A minibinder against an Lrp/AsnC ligand binding domain

The binder covered an exposed beta strand and the neighbouring helical surface of its target, an Lrp/AsnC ligand binding domain-containing protein from Betaproteobacteria. All structures and binding outcomes here were predicted by computer, not measured.

Target sequence: MSSADPDLQRAAPEAAGEARAPASRGRPVRARARLRDRDEAATPGTAASSSGALDEVDLRLLRILQADGRISNLKLAAAVGMSSASTHERVRRLVRDGAILGFSARLNPTLLQAGLLVFAEVRLADMSNAVNEAFKAAVQLRPEILECHEVAGGFDYLLKTRVAHMGAYRDLVAAVAWSLPGVRDVRTYAVMEELKNTAALPF

Starting binder, 81 residues: SDDLAELARFADSYGDSNTGRVLRIAKDYLRAYGQNTAETLEEIRRALAEGAAAREDVLLELPVTEPATGKTNTLVLLIRQ

Computed backbone of the complex, before any changes:
């Protein structure tokens, strides 16, 4: 689990100005048909170092290690047809150069009071630096927030959260959104079933 | 409250269907915020009946307002037909 995000520069959304009376307070259910979005090929940019380009052996090592990070160096060397010493040096370089960001266990959230997966869309009242920095700081303080992404959509940030139950989610929203004057709205999406949840990269 | 118990019974009438599962999420959310009204249940019933009649998916938006701040958290639910 990564605790640090690179800087993401995003165009500030236009202030749409929801100057209407809060007619939605206590307003019940709205029903409507939902348009289905088409799949987009847009990918957020990542900073990439071009020094030390990855060769085919590096890619094979990365595929194996992504599938089994606890593989012994002896077995890894055999799988790529190299000496143990050469394999060890390559893996060290892949870590040093940032191709491998780390090794960690994948934990079962249902056994750890984290079985409820909830996504939140957050809209800020304005995009001033003070509002943005306060929000980012509050997010960084909460381990229940696994991901926070600035998006170029109809809201500002997308949060991925894990909590034990809805009451804990409510408390999380209070801590991150309601305690900050710059947060306007939150929209909540509770996950009914996790059909696919992998960190594995295709390459 | 009695309205949450009624929502729970309403959810149970759908069994393990998509609708039943969505309604249980709605119940837990409303319970967590201490909000529940017969009005909300009536709007849910109406939306489901209209979606079924039209053979359309039902988008439920359940806004909850924090009393101290006036800010709104909206649970967004989709019921597929």
């Amino acid at each position: 689990m990564s605790s640090a995000d690179p800087d993401l520069q995003r165009a500030a959304p236009e202030a749409a100005g929801e100057a209407r009376a809060p007619a939605s307070r206590g307003r019940p259910v709205r029903a409507r048909a939902r348009l289905r979005d088409r799949d987009e090929a847009a990918t957020p940019g990542t900073a990439a170092s071009s020094s030390g380009a990855l060769d085919e052996v590096d890619l094979r090592l990365l595929r194996i290690l992504q599938a089994d990070g606890r593989i012994s160096n002896l077995k890894l060397a055999a799988a790529v047809g190299m000496s143990s010493a050469s394999t060890h040096e390559r893996v060290r370089r892949l870590v040093r150069d940032g191709a491998i960001l780390g090794f960690s266990a994948r934990l079962n959230p249902t056994l750890l009071q984290a079985g409820l997966l909830v996504f939140a869309e957050v809209r800020l009242a304005d995009m001033s630096n003070a509002v943005n920095e306060a929000f980012k700081a509050a997010v960084q303080l909460r381990p229940e927030i696994l991901e926070c992404h600035e998006v170029a959509g109809g809201f500002d940030y997308l949060l991925k959260t894990r909590v034990a139950h809805m009451g804990a989610y409510r408390d999380l929203v209070a801590a991150v959104a309601w305690s900050l004057p710059g947060v306007r709205d939150v929209r909540t999406y509770a996950v009914m079933e996790e059909l696919k949840n992998t960190a594995a990269l295709p390459f | 409250s009695d309205d949450l118990a009624e929502l729970a019974r309403f959810a149970d009438s759908y069994g393990d269907s998509n609708t039943g599962r969505v309604l249980r999420i709605a119940k837990d959310y409303l319970r967590a915020y201490g909000q529940n009204t017969a009005e909300t249940l009536e709007e849910i019933r109406r939306a489901l009946a209209e979606g079924a009649a039209a053979r359309e998916d039902v988008l439920l938006e359940l806004p909850v307002t924090e009393p101290a701040t006036g800010k709104t958290n909206t649970l967004v639910l989709l019921i597929r037909q």

The binder's second strand paired with the target's strand, with Thr72, Thr74 and Val76 making backbone hydrogen bonds to target Val186 and Thr188. Its second helix lay across target Met166, Arg170 and Met192. Each variant was built from and compared with the reference, the best design so far. Replacements were always in the binder, and were carried forward only if the variant became the reference.

The first variant changed Arg21 to His, Tyr33 to Leu, Pro63 to Leu and Asn73 to Gln. Arg21 had touched target Met192 and hydrogen-bonded to its backbone, Tyr33 had rested on target Arg170, and Pro63 had no steady partner. Asn73 had met target Trp178 and Val186 and hydrogen-bonded to Thr188. Predicted affinity for the target worsened. The variant could not be placed reliably, so the responsible replacement remained unknown.

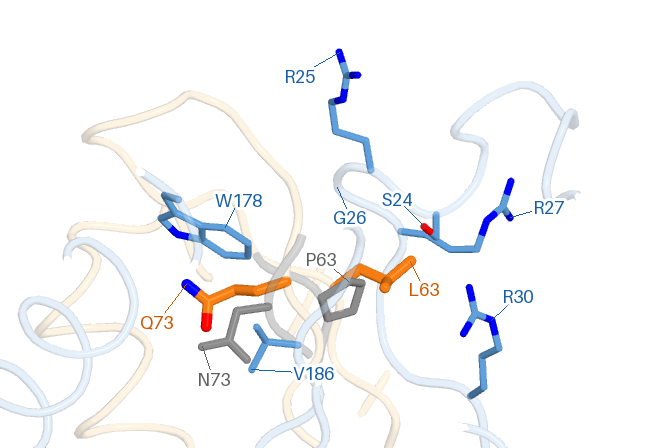
Asn73 to Gln and Pro63 to Leu near target Arg27, Trp178 and Val186, with old side chains gray, new ones orange and target residues blue. Each close-up shows one of several predicted models, with close polar atoms joined by dashes; only those that persist from model to model count as bonds in the text.

Next came Glu66 to Asp, in the first strand, where the glutamate had leaned on target Trp178. Relative to the reference, this was predicted to be neutral for binding. The binder shifted and the shorter aspartate only grazed Trp178, suggesting that this contact had contributed little.

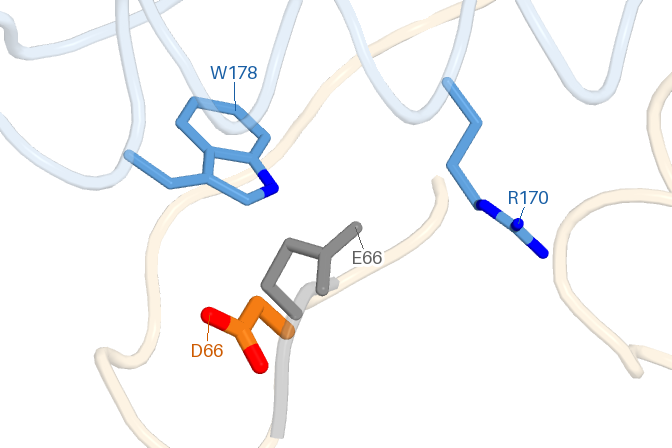
Glu66 to Asp beside target Arg170 and Trp178.

Another variant combined Val58 to Ile, Glu61 to Ile, Lys71 to Gln and Arg80 to Leu. Glu61 had formed a salt bridge with target Arg187, while Lys71 had lain against target Trp178 and hydrogen-bonded to the backbone of Leu180. The other two had no steady contacts. The combination was computed to be a large setback. No dependable complex emerged. Removing the charge opposite Arg187 was a plausible cause, though it was not tested alone.

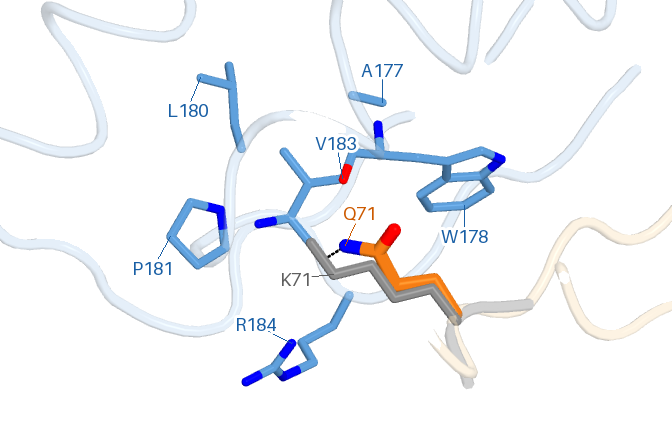
Lys71 to Gln near target Trp178, Leu180 and Val183.

Tyr29 to Phe removed the hydroxyl from a second-helix ring that had rested on target Met166. Predicted affinity improved, and this variant became the reference. Phe29 kept the methionine contact as the binder shifted. A fully nonpolar ring may have suited this hydrophobic spot better, since a hydroxyl is costly to bury without a partner.

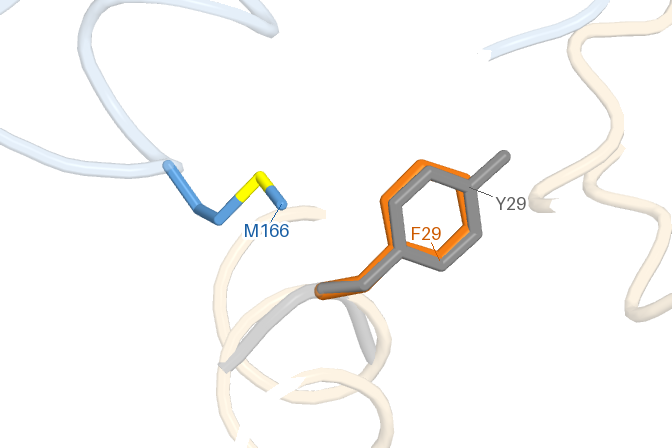
Tyr29 to Phe beside target Met166.

Asn18 to Trp enlarged a residue of the same helix that had only brushed target Met192. The modelled effect on binding was neutral, and the replacement was not kept. Trp18 did settle against Met192, and the binder moved so that its Ala32 pressed on target Arg170. These added contacts brought no evident benefit.

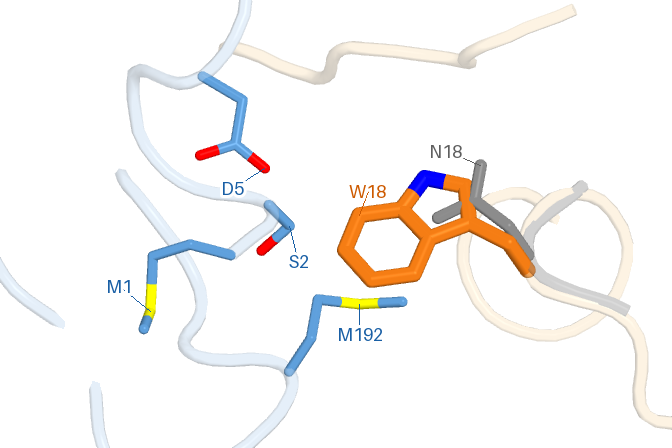
Asn18 to Trp with target Met1, Ser2, Asp5 and Met192.

One helical turn along, Val22 to Ala trimmed a side chain that had packed against target Met192. This was predicted to be a wash. Ala22 scarcely reached the methionine, binder Arg21 lost its hold there, and binder Asp28 left target Met166. The interface apparently tolerated some loosening along this helix.

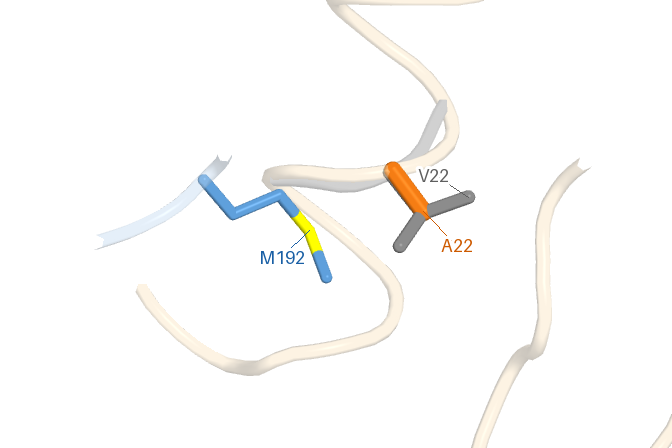
Val22 to Ala beside target Met192.

Asn18 to Trp then returned alongside Leu4 to Glu in the first helix, Asn36 to Ile in a loop and Glu42 to Ala in the third helix. Of the old residues, only Asn18 had reached the target, lightly touching Met192. Computed affinity improved, and all four replacements entered the reference. Trp18 lay against Met192, binder Ile25 lost its contact with that residue, and the other new side chains found no steady target partner. Since Trp18 alone had been neutral, the contacts did not explain the gain; an effect on the binder's own fold was possible.

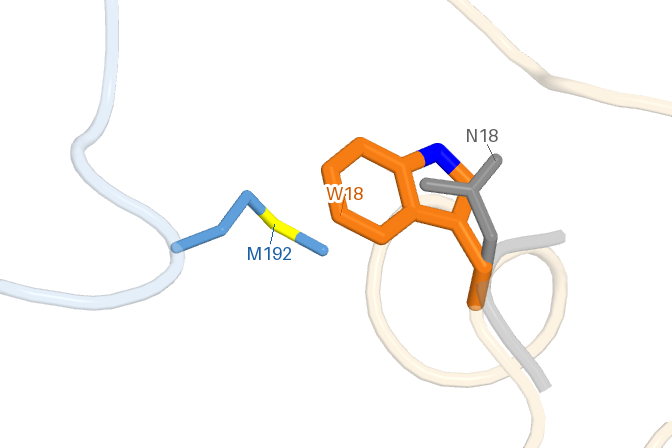
Asn18 to Trp beside target Met192.

Phe29 to Trp put a larger ring where phenylalanine had met target Met166. Relative to the reference, this was predicted to be detrimental to binding. Yet Trp29 reached target Tyr169 and Thr188 as well as Met166, and binder Ile25 regained target Met192. Touching more was not the same as fitting better. With phenylalanine ahead of both tyrosine and tryptophan, the site seemed to prefer a compact ring without a polar group.

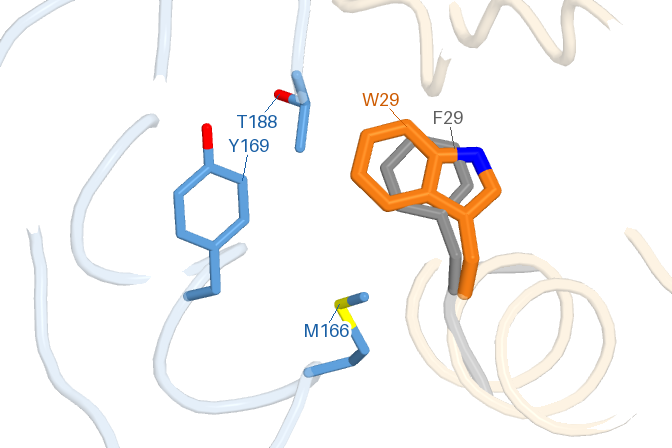
Phe29 to Trp among target Met166, Tyr169 and Thr188.

Ile25 to Gly removed a second-helix side chain that had sat against target Ala190. The prediction was a large setback. Gly25 made no steady contact and binder Arg21 stopped packing against target Met192, although binder Phe29 reached target Thr188. Glycine probably left a hydrophobic gap, and its flexibility may also have weakened the helix.

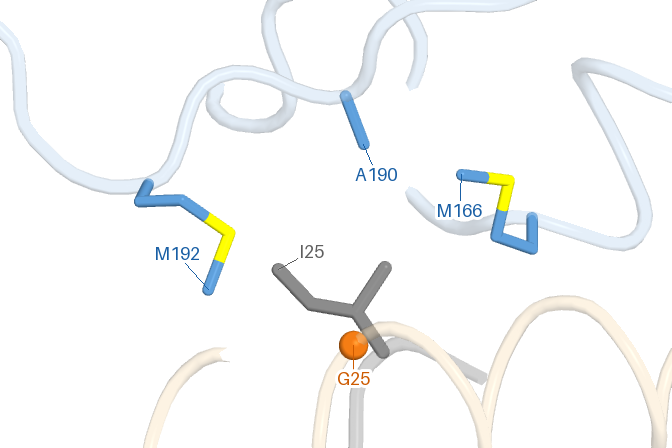
Ile25 to Gly near target Met166, Ala190 and Met192.

The next variant carried Ala32 to Val, Thr72 to His, Leu75 to Ser and Val76 to Tyr. Ala32 had touched target Met166 and hydrogen-bonded through its backbone to Arg170. Along the strand, Thr72 had paired with target Val186, Leu75 had covered target Thr188, and Val76 had paired with that threonine while contacting Arg187 and Tyr189. Predicted affinity worsened greatly, and no trustworthy binding arrangement was found. Disturbed packing along the paired strands or crowding at position 32 could each have contributed.

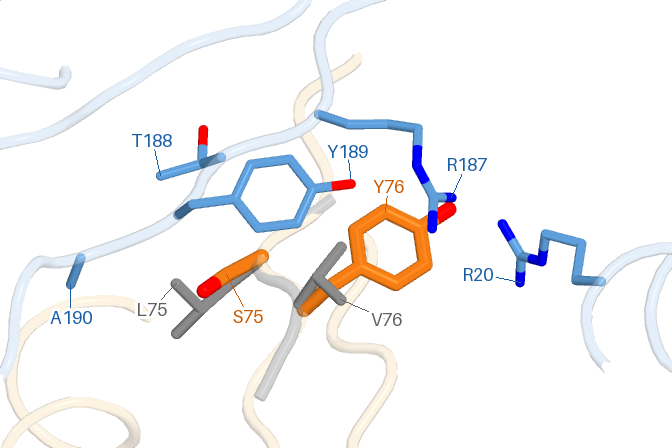
Val76 to Tyr and Leu75 to Ser along target Arg187, Thr188 and Tyr189.

Lys71 to Leu altered a second-strand residue that had lain on target Trp178 and hydrogen-bonded to the backbones of Ala177, Trp178 and Leu180. The replacement was predicted to be beneficial for binding and joined the reference. The binder shifted, and Leu71 nestled against target Ala177, Val183, Asp185 and Val186. Binder Glu66 gained a salt bridge with target Arg170, and binder Thr69 met target Trp178 as Asn73 left it. Burying leucine in this mostly nonpolar patch, together with the new contacts nearby, probably outweighed the lost hydrogen bonds.

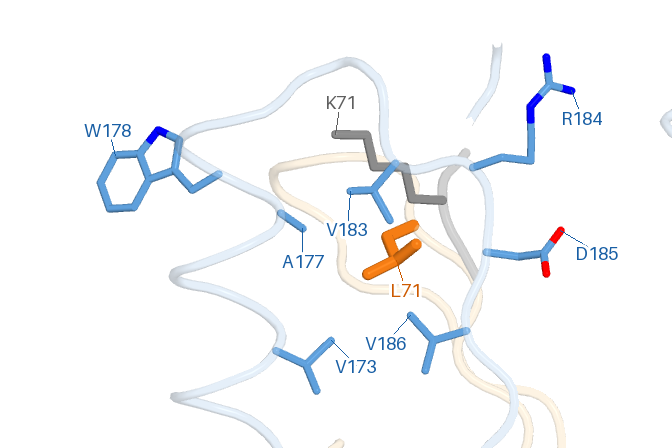
Lys71 to Leu among target Ala177, Val183, Asp185 and Val186.

Ile25 to Leu, Leu71 to His, Asn73 to His and Leu75 to Tyr came together. Ile25 had touched target Ala190, and Leu71 the patch around target Val183. Asn73 had contacted target Val186 and hydrogen-bonded to Thr188, which binder Leu75 also touched. The set was modelled as a major setback. Its position on the target was uncertain. Bulkier, partly polar rings may have fitted poorly along the strand, but no replacement could be singled out.

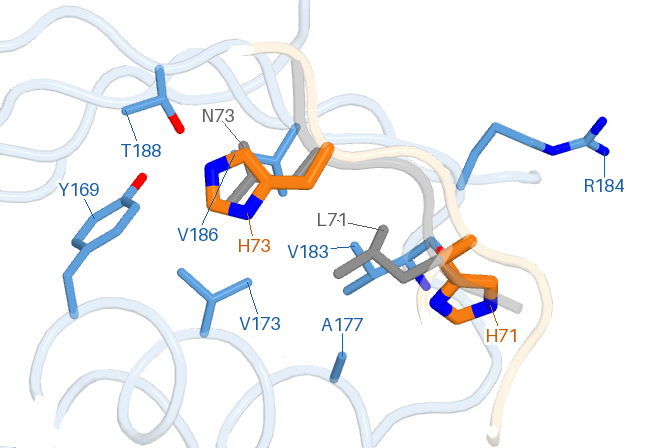
Leu71 to His and Asn73 to His near target Val173, Val183, Val186 and Thr188.

Tyr33 to Asp placed a negative charge where a ring had rested on target Arg170. Expected affinity worsened. Asp33 hardly reached the arginine, and as the binder shifted, its Ala32 lost both target Met166 and the hydrogen bond to Arg170. Binder Ile25 and Phe29 picked up contacts with those residues, respectively. The aspartate was probably too short to replace the ring's broad packing surface, despite its complementary charge.

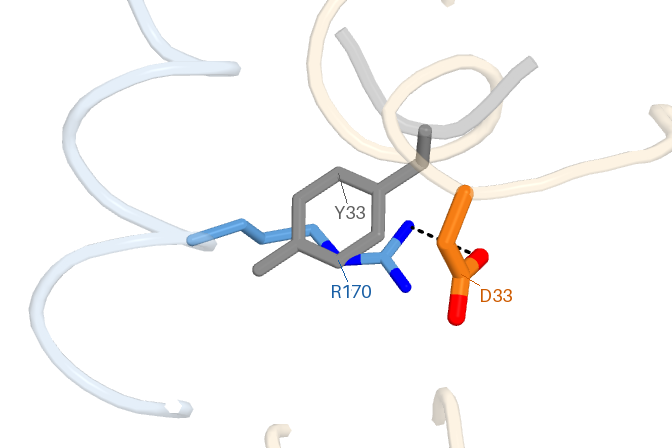
Tyr33 to Asp beside target Arg170.

A further variant joined Leu7 to Phe, Val22 to Ser, Ala47 to Arg and Leu71 to Lys. Leu7 and Ala47 had no steady target contacts, Val22 had met target Met192, and Leu71 had occupied the patch around target Val183. The combination was predicted to be detrimental to binding. Ser22 only skimmed Met192, while Lys71 returned to target Trp178 and hydrogen-bonded to the backbones of Leu180 and Val183. The binder shifted, losing its Glu66 salt bridge and its Thr69 contact with Trp178. Given the earlier single replacement at position 71, the lysine was the likeliest cause, though not isolated here.

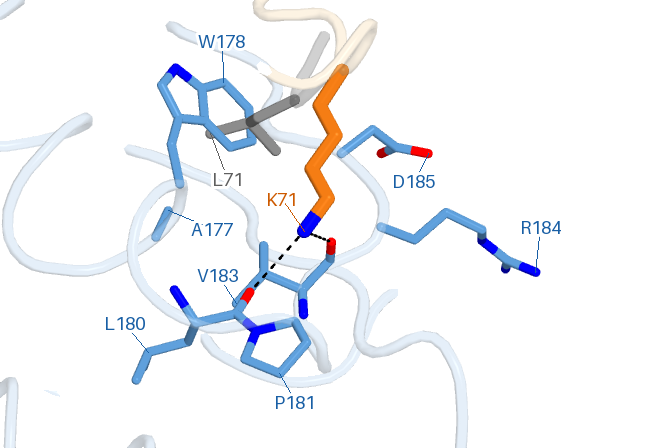
Leu71 to Lys near target Trp178, Leu180 and Val183.

Trp18 to Asn, Ala32 to Leu, Glu61 to Asp and Val76 to Leu were also combined. Trp18 had touched target Met192, Ala32 had engaged target Met166 and Arg170, Glu61 had bridged to target Arg187, and Val76 had lain along target Arg187 through Tyr189. This was predicted to be a severe setback. Without a reliable complex, crowding by the leucines and the aspartate's shorter reach remained only possible explanations.

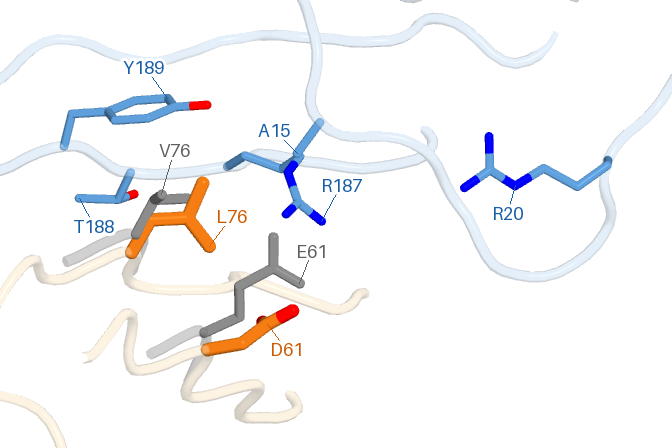
Val76 to Leu and Glu61 to Asp near target Arg187, Thr188 and Tyr189.

The best design overall carried Leu4 to Glu, Asn18 to Trp, Tyr29 to Phe, Asn36 to Ile, Glu42 to Ala and Lys71 to Leu. It had a confidently modelled interface and was predicted to bind far better than the start.

Final binder: SDDEAELARFADSYGDSWTGRVLRIAKDFLRAYGQITAETLAEIRRALAEGAAAREDVLLELPVTEPATGLTNTLVLLIRQ

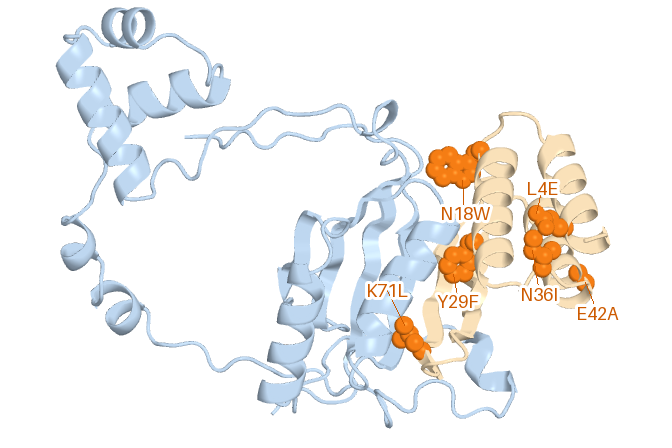
The final complex, with the target pale blue, the binder pale orange and side chains that differ from the start as orange spheres.

The predictions favored a binder that paired positions 72, 74 and 76 with target Val186 and Thr188, then surrounded that pairing with well-fitted nonpolar side chains. Single replacements supported leucine at 71 for the patch around target Val183, phenylalanine at 29 for Met166, isoleucine at 25 for Ala190 and tyrosine at 33 for Arg170. The best design also kept a small Ala32, the strand residues Asn73, Leu75 and Val76, and glutamates at 61 and 66 opposite target Arg187 and Arg170, although their individual value was less certain. Positions 18 and 22, facing target Met192, were more forgiving. The predictions disfavored glycine at 25, tryptophan at 29, aspartate at 33 and lysine at 71, as well as every variant that replaced several contacting residues at once.